# Antibody Fv variants against an Enterobacterales CPCC domain protein

The target is a cysteine-rich CPCC domain-containing protein from Enterobacterales.

Target sequence: MIEKRSCLLPLEVGCAACHYLVFKDKKESFFEICPVCGWQNDGTKGNEYSGCNHSSMNDYRQTEDFEKNCLANSTFYIKSP

Starting Fv, with the heavy chain (HC) and light chain (LC) each numbered sequentially: VH: QVQLQESGPGLVKPSETLSLTCTVSGFTDTYSLIHWVRQAPGKGLEWLGVIFDPEIIFYNTPFTSRLTISVDTSKNQFSLKLSSVTAADTAVYYCARTDPSMDTHWGQGTLVTVSS VL: EIVLTQSPDFQSVTPKEKVTITCRASQSVIDLLHWYQQKPDQSPKLLIKHASELVSGIPSRFSGSGSGTDFTLTINSLEAEDAATYYCQQMYTARSTFGQGTKLEIK

The two are predicted to dock like this:
């Protein structure tokens, strides 16, 4: 049973790609690179090509890099439902 | 074809508020990343701010106390207001739209002169 | 704030020469660096996006390279119409910035 450390982080907004709560609020999330999965939250939608990420979000979620990043970097974050 | 057109008064008196609008057309998606940029005569480009939607707006730090950027989504009309202007605010003012692919289209710009 | 420093500020060049302009960022912007051309009395025109991707309709004599903090715009075989001011811009953060500009003049 992995215990999550939510009490140290007032992070209420999830990354659009991985859904880990990594941002303080929606404005602070805009154009920020997710520290868990590496997606830059530029406001593009799931199947829309994102120029700054060189991928659509849905395609990125299918990559080995996405999975590897989430496994490596999610330890201190809580995933949104 | 994406088209942007700045409009507003060409002459503004010192201490008053500079007010401009940018009308954007020719795109089919709902993505609206609209920048305001100015260029004083003989000088470089100065980024003023960007609006993504009515709640997500960023300003260049020196302008945070004087600058208001907003949008009327029913008209695809973006507004810039710069209060307490001086001669240093004389510039050509541009609006520009960046799409999801990071292509950016610019308006023609409008000169605003601050003079008594 | 991410500061972009261009070099040189000015360059006088002969047609058909190769021209190189550099842009250095104060911190890494990955490849989120774009190049613009601005001719007198005109709006800026996007040439290169993502450090190296040539925009549709831009002549192939323009190219870009670099990542992280050091970026280069190259004009192979300069033409007279390329006399303009060139700017780099970062969009790594929502608060974008421009370099100070590089003016190219024809000898």
């Amino acid at each position: 049973m992995i215990e999550k450390r939510s009490c140290l982080l007032p992070l209420e907004v999830g990354c659009a790609a991985c859904h880990y709560l990594v941002f303080k609020d929606k404005k602070e999330s805009f154009f920020e690179i997710c520290p868990v999965c590496g997606w830059q939250n530029d406001g593009t939608k799931g199947n829309e090509y994102s120029g700054c990420n060189h991928s659509s979000m849905n395609d990125y979620r299918q990559t080995e890099d996405f999975e590897k990043n989430c496994l490596a970097n999610s330890t201190f974050y809580i995933k949104s439902p | 074809q994406v088209q942007l057109q700045e409009s507003g008064p060409g002459l503004v008196k010192p201490s008053e508020t500079l007010s401009l609008t940018c009308t954007v057309s020719g795109f089919t998606d709902t993505y609206s990343l609209i920048h305001w940029v100015r260029q004083a005569p003989g000088k470089g480009l100065e980024w003023l701010g960007v609006i993504f939607d009515p709640e997500i707006i960023f300003y260049n730090t020196p302008f945070t106390s004087r600058l208001t950027i907003s949008v009327d989504t029913s008209k695809n009309q973006f507004s810039l207001k710069l209060s307490s202007v001086t001669a240093a605010d004389t510039a050509v003012y541009y609006c520009a739209r960046t799409d999801p692919s990071m292509d950016t289209h610019w308006g023609q710009g409008t000169l605003v002169t601050v003079s008594s | 704030e991410i500061v972009l420093t261009q070099s040189p500020d000015f360059q006088s060049v002969t047609p058909k020469e190769k021209v190189t302009i550099t842009c250095r960022a104060s911190q890494s912007v990955i490849d989120l660096l774009h190049w613009y051309q601005q001719k007198p009395d005109q709006s800026p025109k996007l040439l290169i996006k993502h450090a190296s991707e040539l925009v549709s309709g831009i002549p192939s004599r323009f190219s870009g390279s670099g990542s992280g903090t050091d970026f280069t715009l190259t004009i192979n075989s300069l033409e007279a119409e390329d006399a303009a001011t060139y700017y780099c811009q970062q969009m790594y953060t929502a608060r974008s910035t421009f370099g100070q500009g590089t003016k190219l003049e024809i000898k």

All structures and changes in binding described here are computational predictions, not measurements.

## Round 1: HC F52Y + HC I56T

The thing to know about HC F52Y + HC I56T is that it greatly weakens the predicted interaction with the target. In the parent, the best design so far, both CDR-H2 residues rest against target F30, with HC F52 also touching target G43 and HC I56 touching target K26.

The variant has no reliable pose, so its contacts are unknown. Both mutations bring a hydroxyl to a largely nonpolar contact, which may be costly to bury, but their effects cannot be separated. The starting design remains the parent.

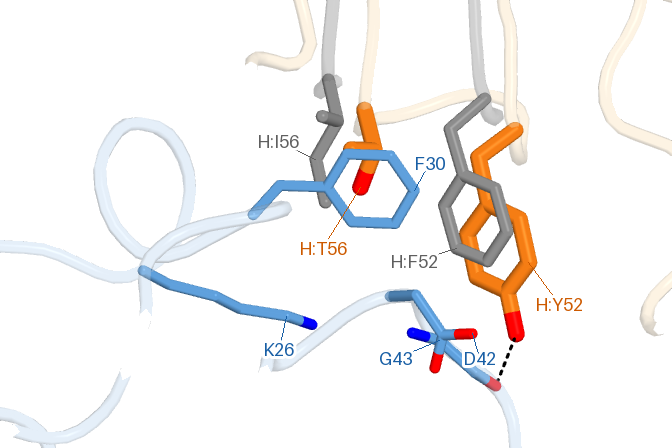
HC F52Y + HC I56T near target K26, F30, D42 and G43, with old side chains in gray, new ones in orange and target residues in blue. Dashes in these pictures mark polar contacts in a single prediction; a bond that most other predictions lack is treated as absent in the text.

## Round 2: HC F52V + HC I56W

The HC F52V + HC I56W change is predicted to hurt binding severely. Valine removes the ring that lies against target F30 and G43, while tryptophan adds bulk where isoleucine meets target K26 and F30. The complex again cannot be modelled with confidence. A new ring at HC 56 apparently does not make up for the one lost at HC 52, although either mutation could be responsible. Neither is kept.

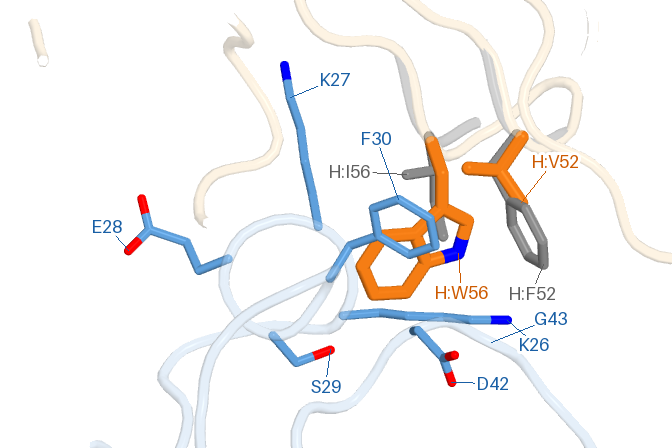
HC F52V + HC I56W laid onto the parent's pose, with target K26 through F30, D42 and G43.

## Round 3: HC L33V

Predicted binding after HC L33V is far worse than that of the parent. This CDR-H1 leucine sits against the adjacent target aromatics F30 and F31, and the variant yields no dependable pose. Valine is also hydrophobic, but it is shorter and branches nearer the backbone, so the site probably depends on reach and shape. Leucine is retained.

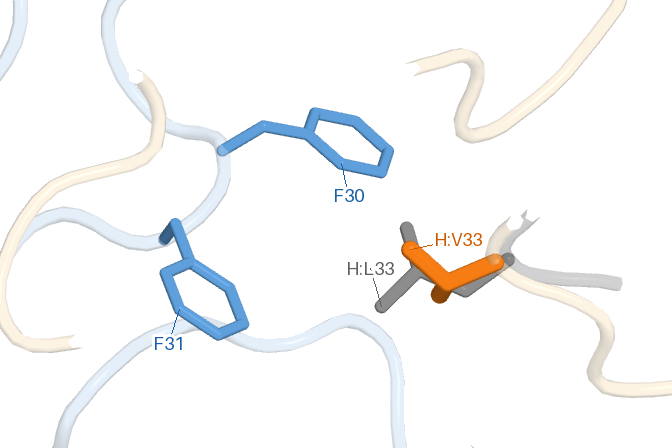
HC L33V beside target F30 and F31.

## Round 4: HC P100R

All told, the HC P100R variant is predicted to bind the target much more strongly. The CDR-H3 proline contacts target T44 and E48 and shares a main-chain hydrogen bond with target G51. Arginine preserves these interactions and adds a hydrogen bond to the backbone of target Y49.

Elsewhere, HC Y31 gains packing with target D42 and HC F58 with target E28, while HC I56 loses target K26. A close approach between two acids, HC D29 and target E48, also disappears in this model. The new hydrogen bond and a positive charge near an acidic surface plausibly explain the gain. This variant becomes the parent.

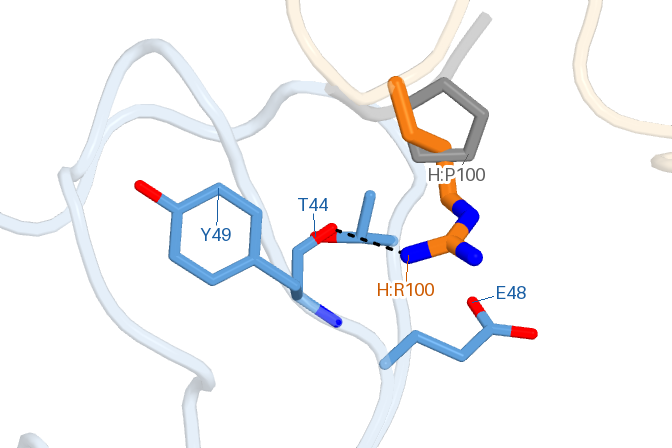
HC P100R with target T44, E48 and Y49.

## Round 5: LC A94K

When LC A94K is applied, binding is expected to persist essentially unchanged. The CDR-L3 alanine only grazes target F30 and F31. Lysine forms salt bridges with target E28 and E32, hydrogen-bonds to the backbone of target E28 and F30, and lies against target F31.

These added contacts do not explain the neutral result. The cost of desolvating and ordering a flexible, charged side chain may cancel their benefit. The mutation is not carried forward.

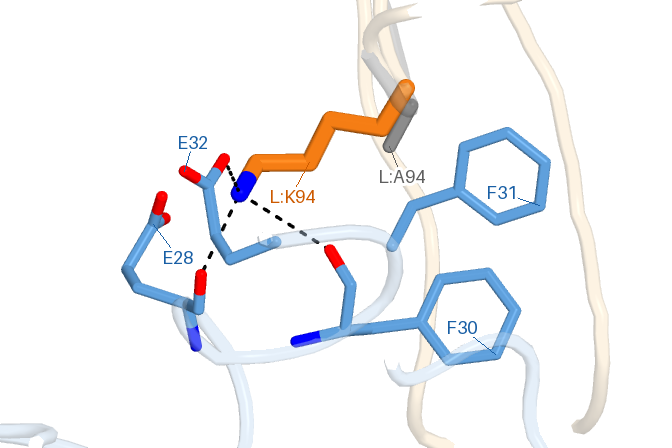
LC A94K among target E28, F30, F31 and E32.

## Round 6: HC Y31L

The main point about HC Y31L is that it sharply weakens the modelled interaction. The CDR-H1 tyrosine lies along target D42, G43 and T44 and hydrogen-bonds to the backbone of D42. No trustworthy pose emerges with leucine, which offers neither a flat ring nor a side-chain donor, and either loss could matter. Tyrosine stays.

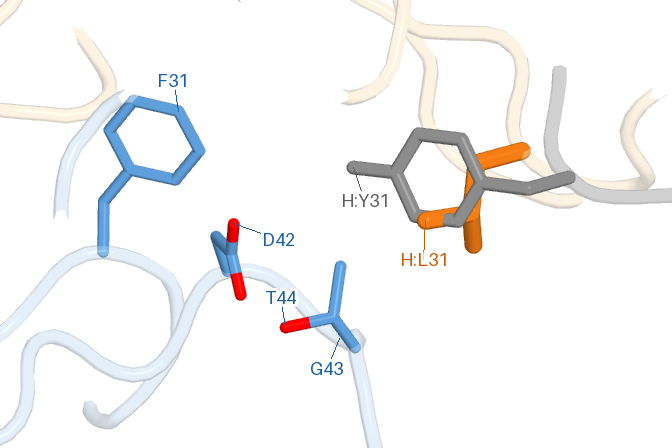
HC Y31L near target F31, D42, G43 and T44.

## Round 7: HC S101Y + LC I30E

The HC S101Y + LC I30E change helps predicted binding. In CDR-H3, serine makes only marginal contact with target Y49 and G51, whereas tyrosine packs against Y49. In CDR-L1, position 30 just brushes target I33 before and after mutation. HC F58 loses its contact with target E28.

The added aromatic packing is the likelier source of the gain, though this pair alone cannot establish that. Both mutations enter the parent.

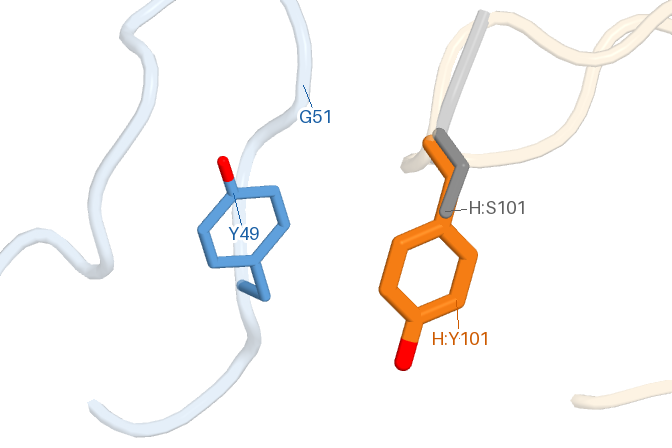
HC S101Y beside target Y49 and G51.

## Round 8: HC F58H + LC Y92R

Computed binding after HC F58H + LC Y92R is on par with that of the parent. HC F58 touches target K27 and F30; histidine gives up F30 but stays against K27 and hydrogen-bonds to its backbone. At LC 92, arginine reproduces tyrosine's contact with target I33 and its main-chain hydrogen bond to target Q40. The mutations may each be neutral or may offset one another. The parent is unchanged.

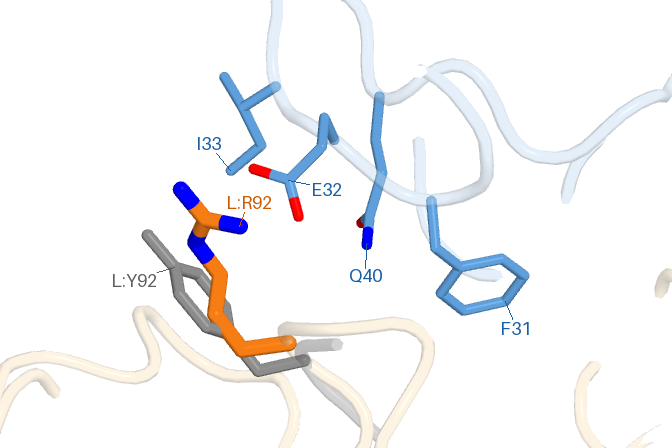
LC Y92R with target F31, E32, I33 and Q40.

## Round 9: HC T30L + LC D31E

Overall, the HC T30L + LC D31E variant is predicted to bind more weakly. HC 30 has no persistent target contact with either side chain. LC D31 hydrogen-bonds to target H54, which glutamate scarcely touches. Since the charge is conserved, the extra methylene probably misplaces the carboxylate, although an indirect effect of HC T30L is possible. The pair is dropped.

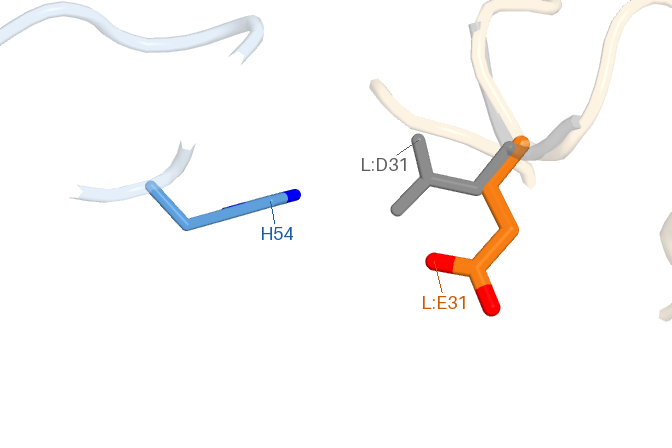
LC D31E next to target H54.

## Round 10: HC Y101S

When HC Y101S is applied, the interaction with the target is expected to weaken. The reversion exchanges packing against target Y49 for glancing contact with target Y49 and G51. Because LC E30 remains in place, this comparison isolates HC 101 and supports a contribution from tyrosine in round 7. The parent keeps HC Y101.

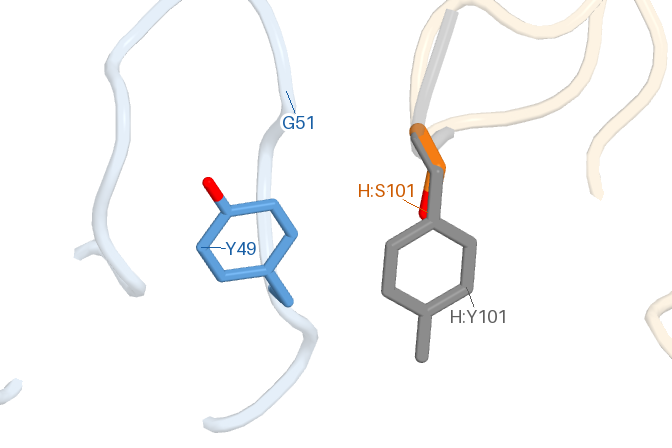
HC Y101S beside target Y49 and G51.

## Round 11: HC F52S

The thing to note about HC F52S is that it greatly weakens predicted binding. Serine still touches target F30 but no longer reaches target G43, and new packing between LC D31 and target H54 does not compensate. This single mutation shows that the prediction is sensitive to HC 52 itself, probably because the phenyl ring fills the space between the target's F30 and G43. Phenylalanine is retained.

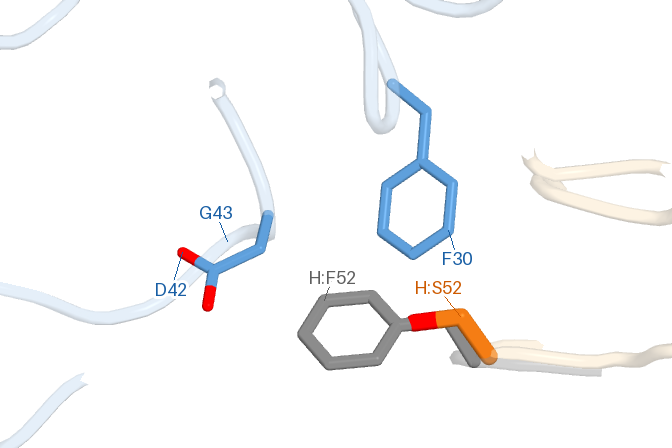
HC F52S with target F30, D42 and G43.

## Round 12: HC Y31W + LC D31N

The HC Y31W + LC D31N change badly hurts modelled binding. Tryptophan keeps the hydrogen bond to the target D42 backbone and the packing with target D42 and T44, but loses G43. Asparagine retains the bond to target H54 without aspartate's charge.

HC R100 also loses packing with target T44, and LC H50 with target G51, while LC A94 gains target F31. The larger ring may unsettle the fit, or the missing charge may matter. Preserving both hydrogen bonds is evidently not enough, and neither mutation is kept.

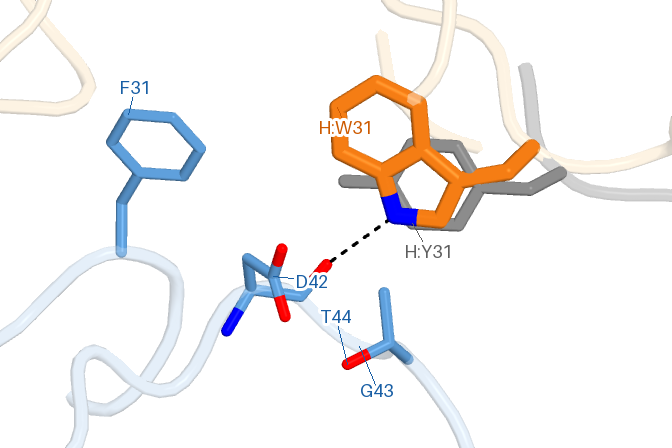
HC Y31W near target F31, D42, G43 and T44.

## Round 13: HC F58H + HC Y101D

Predicted binding after HC F58H + HC Y101D is worse than that of the parent. Histidine again trades target F30 for a hydrogen bond to the target K27 backbone, here touching both K27 and E28. Aspartate at HC 101 only skims target Y49 and G51. HC M102 and LC M91 both gain contact with target F31.

Given the neutral pair in round 8 and the reversion in round 10, losing the tyrosine's packing against target Y49 is the more probable cause. The parent stands.

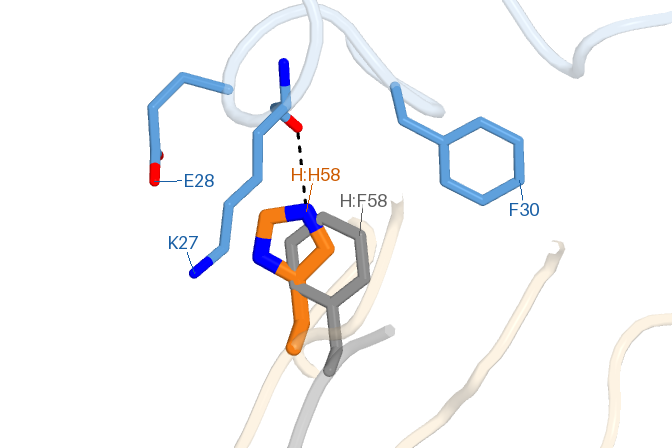
HC F58H with target K27, E28 and F30.

## Round 14: HC F58V + LC H50W

Taken as a whole, the HC F58V + LC H50W variant is computed to bind far more weakly. Valine loses target K27 and hardly reaches target F30, and neighbouring HC I57 loses its main-chain hydrogen bond to K27. In CDR-L2, tryptophan preserves histidine's hydrogen bond to the target G51 backbone and its packing with target G51 and H54.

HC R100 leaves target T44, gaining a salt bridge with target E48 and packing with target Y49. The losses around HC 58 offer the simplest explanation, but strain from the tryptophan cannot be excluded. Both mutations are discarded.

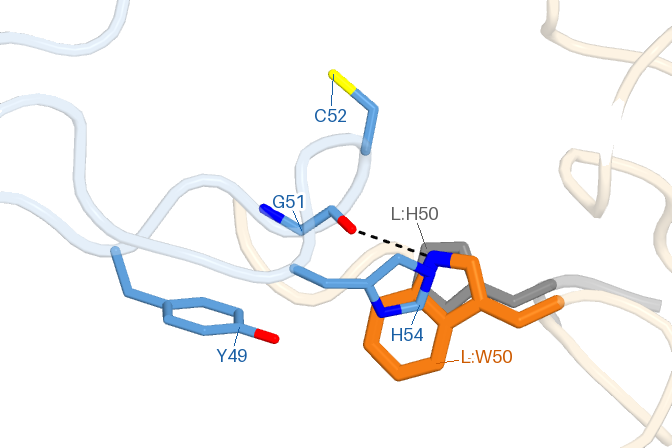
LC H50W among target Y49, G51, C52 and H54.

## Round 15: HC Y101Q + LC A94V

When HC Y101Q + LC A94V is applied, binding is predicted to weaken. Glutamine, like serine and aspartate, replaces tyrosine's packing with faint contact at target Y49 and G51. Valine engages target F30 and F31 more fully than alanine does, and LC D31 adds packing with target H54. These gains seem insufficient to replace the ring at HC 101, and the pair is not adopted.

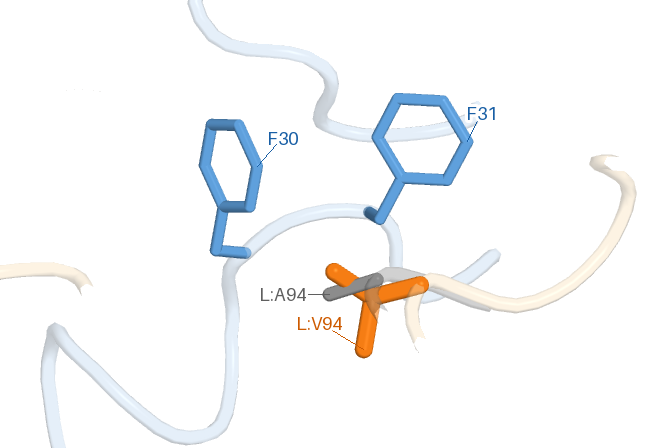
LC A94V beside target F30 and F31.

## Round 16: LC V55M + LC Y92R

The thing to know about LC V55M + LC Y92R is that it strengthens the predicted interaction. LC 55 makes no lasting target contact as valine or methionine. LC R92 keeps the contact with target I33 and the main-chain bond to target Q40, and adds a hydrogen bond to the backbone of target F31. HC F58 regains target E28, while LC R95 approaches the like-charged target K27.

The added bond may help, but it is absent in round 8, where the same arginine is part of a neutral pair. Methionine could act indirectly, so neither mutation takes sole credit. Both enter the parent.

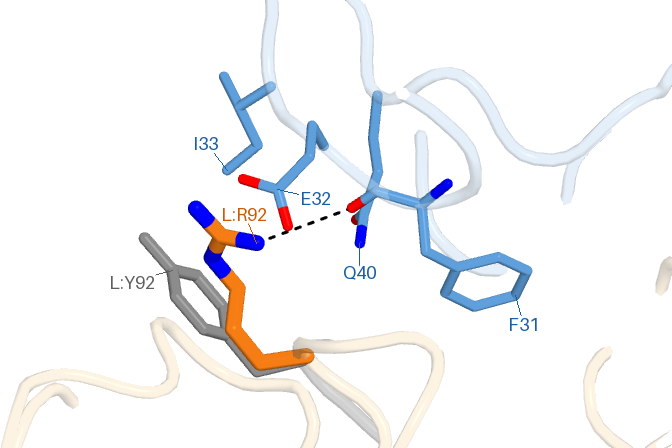
LC Y92R near target F31, E32, I33 and Q40.

## Round 17: HC F52W + LC L32F

The HC F52W + LC L32F change is expected to hurt binding greatly. Tryptophan still contacts target F30 and G43, and phenylalanine at LC 32 adds target I33 and Q40 to leucine's contact with target C52. LC R92 exchanges its hydrogen bond to the target F31 backbone for a salt bridge with target E32.

The contacts do not account for so large a loss, though two enlarged side chains may crowd the interface. The parent is kept.

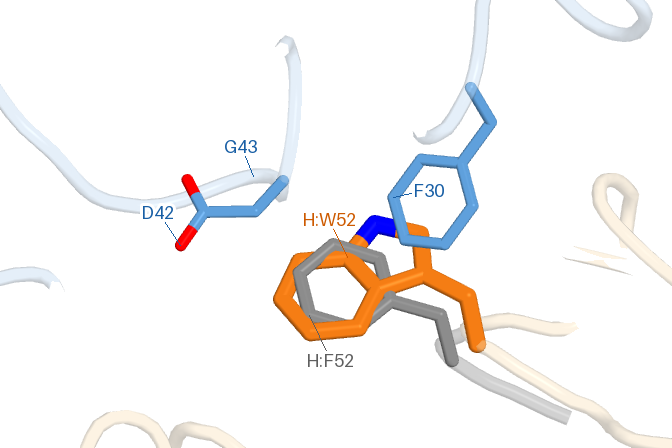
HC F52W with target F30, D42 and G43.

## Round 18: HC F52R + LC D31T

Modelled binding after HC F52R + LC D31T is far worse than that of the parent. Arginine remains against target F30 but replaces packing at target G43 with a hydrogen bond to its backbone. Threonine loses the bond to target H54 and makes no stable contact, while HC I56 picks up target K27. Placing a charge at a nonpolar site and losing the histidine contact may both contribute. Neither mutation is carried forward.

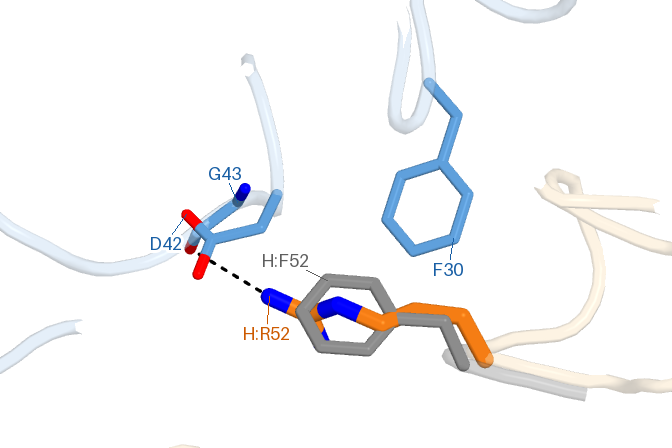
HC F52R with target F30, D42 and G43.

## Final design: HC P100R + HC S101Y + LC I30E + LC V55M + LC Y92R

The best design overall is the round 16 variant. It is predicted to bind far better than the starting Fv, and its interface is modelled with confidence.

Final sequence: VH: QVQLQESGPGLVKPSETLSLTCTVSGFTDTYSLIHWVRQAPGKGLEWLGVIFDPEIIFYNTPFTSRLTISVDTSKNQFSLKLSSVTAADTAVYYCARTDRYMDTHWGQGTLVTVSS VL: EIVLTQSPDFQSVTPKEKVTITCRASQSVEDLLHWYQQKPDQSPKLLIKHASELMSGIPSRFSGSGSGTDFTLTINSLEAEDAATYYCQQMRTARSTFGQGTKLEIK

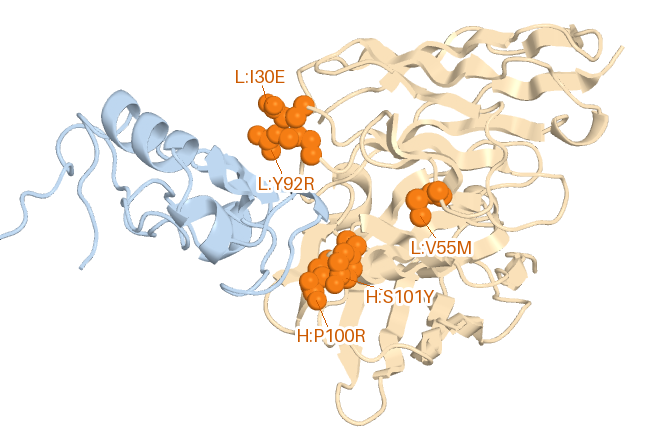
The whole final complex, with the target in pale blue, the Fv in pale orange and side chains that differ from the start as orange spheres.

## What the predictions favor for this target

Around target F30, F31 and the D42–T44 loop, the predictions favor closely fitted hydrophobic and aromatic side chains: tyrosine at HC 31, leucine at HC 33 and phenylalanine at HC 52. A single mutation at each causes a large predicted loss. HC F58 extends this surface toward target K27 and E28, and histidine is tolerated there in one pairing.

Along target E48–H54, they favor arginine at HC 100, which reaches the backbone of target Y49, and tyrosine at HC 101, which packs against that residue. HC M102, LC L32 and LC H50 cover target G51 and C52, while LC D31 hydrogen-bonds to target H54. At LC 92, either tyrosine or arginine maintains the contacts with target I33 and Q40. The individual contributions of LC E30, M55 and R92 remain unresolved.

The predictions argue against shrinking HC 33 or HC 52 and against removing the ring at HC 31 or HC 101. Less directly, paired mutations caution against tryptophan at the tested contact sites, valine at HC 58 and replacement of LC D31. Extra contacts alone, even salt bridges from LC 94, do not ensure better predicted binding. The favored designs keep the fitted aromatic core intact and add packing or hydrogen bonds to the target backbone around it.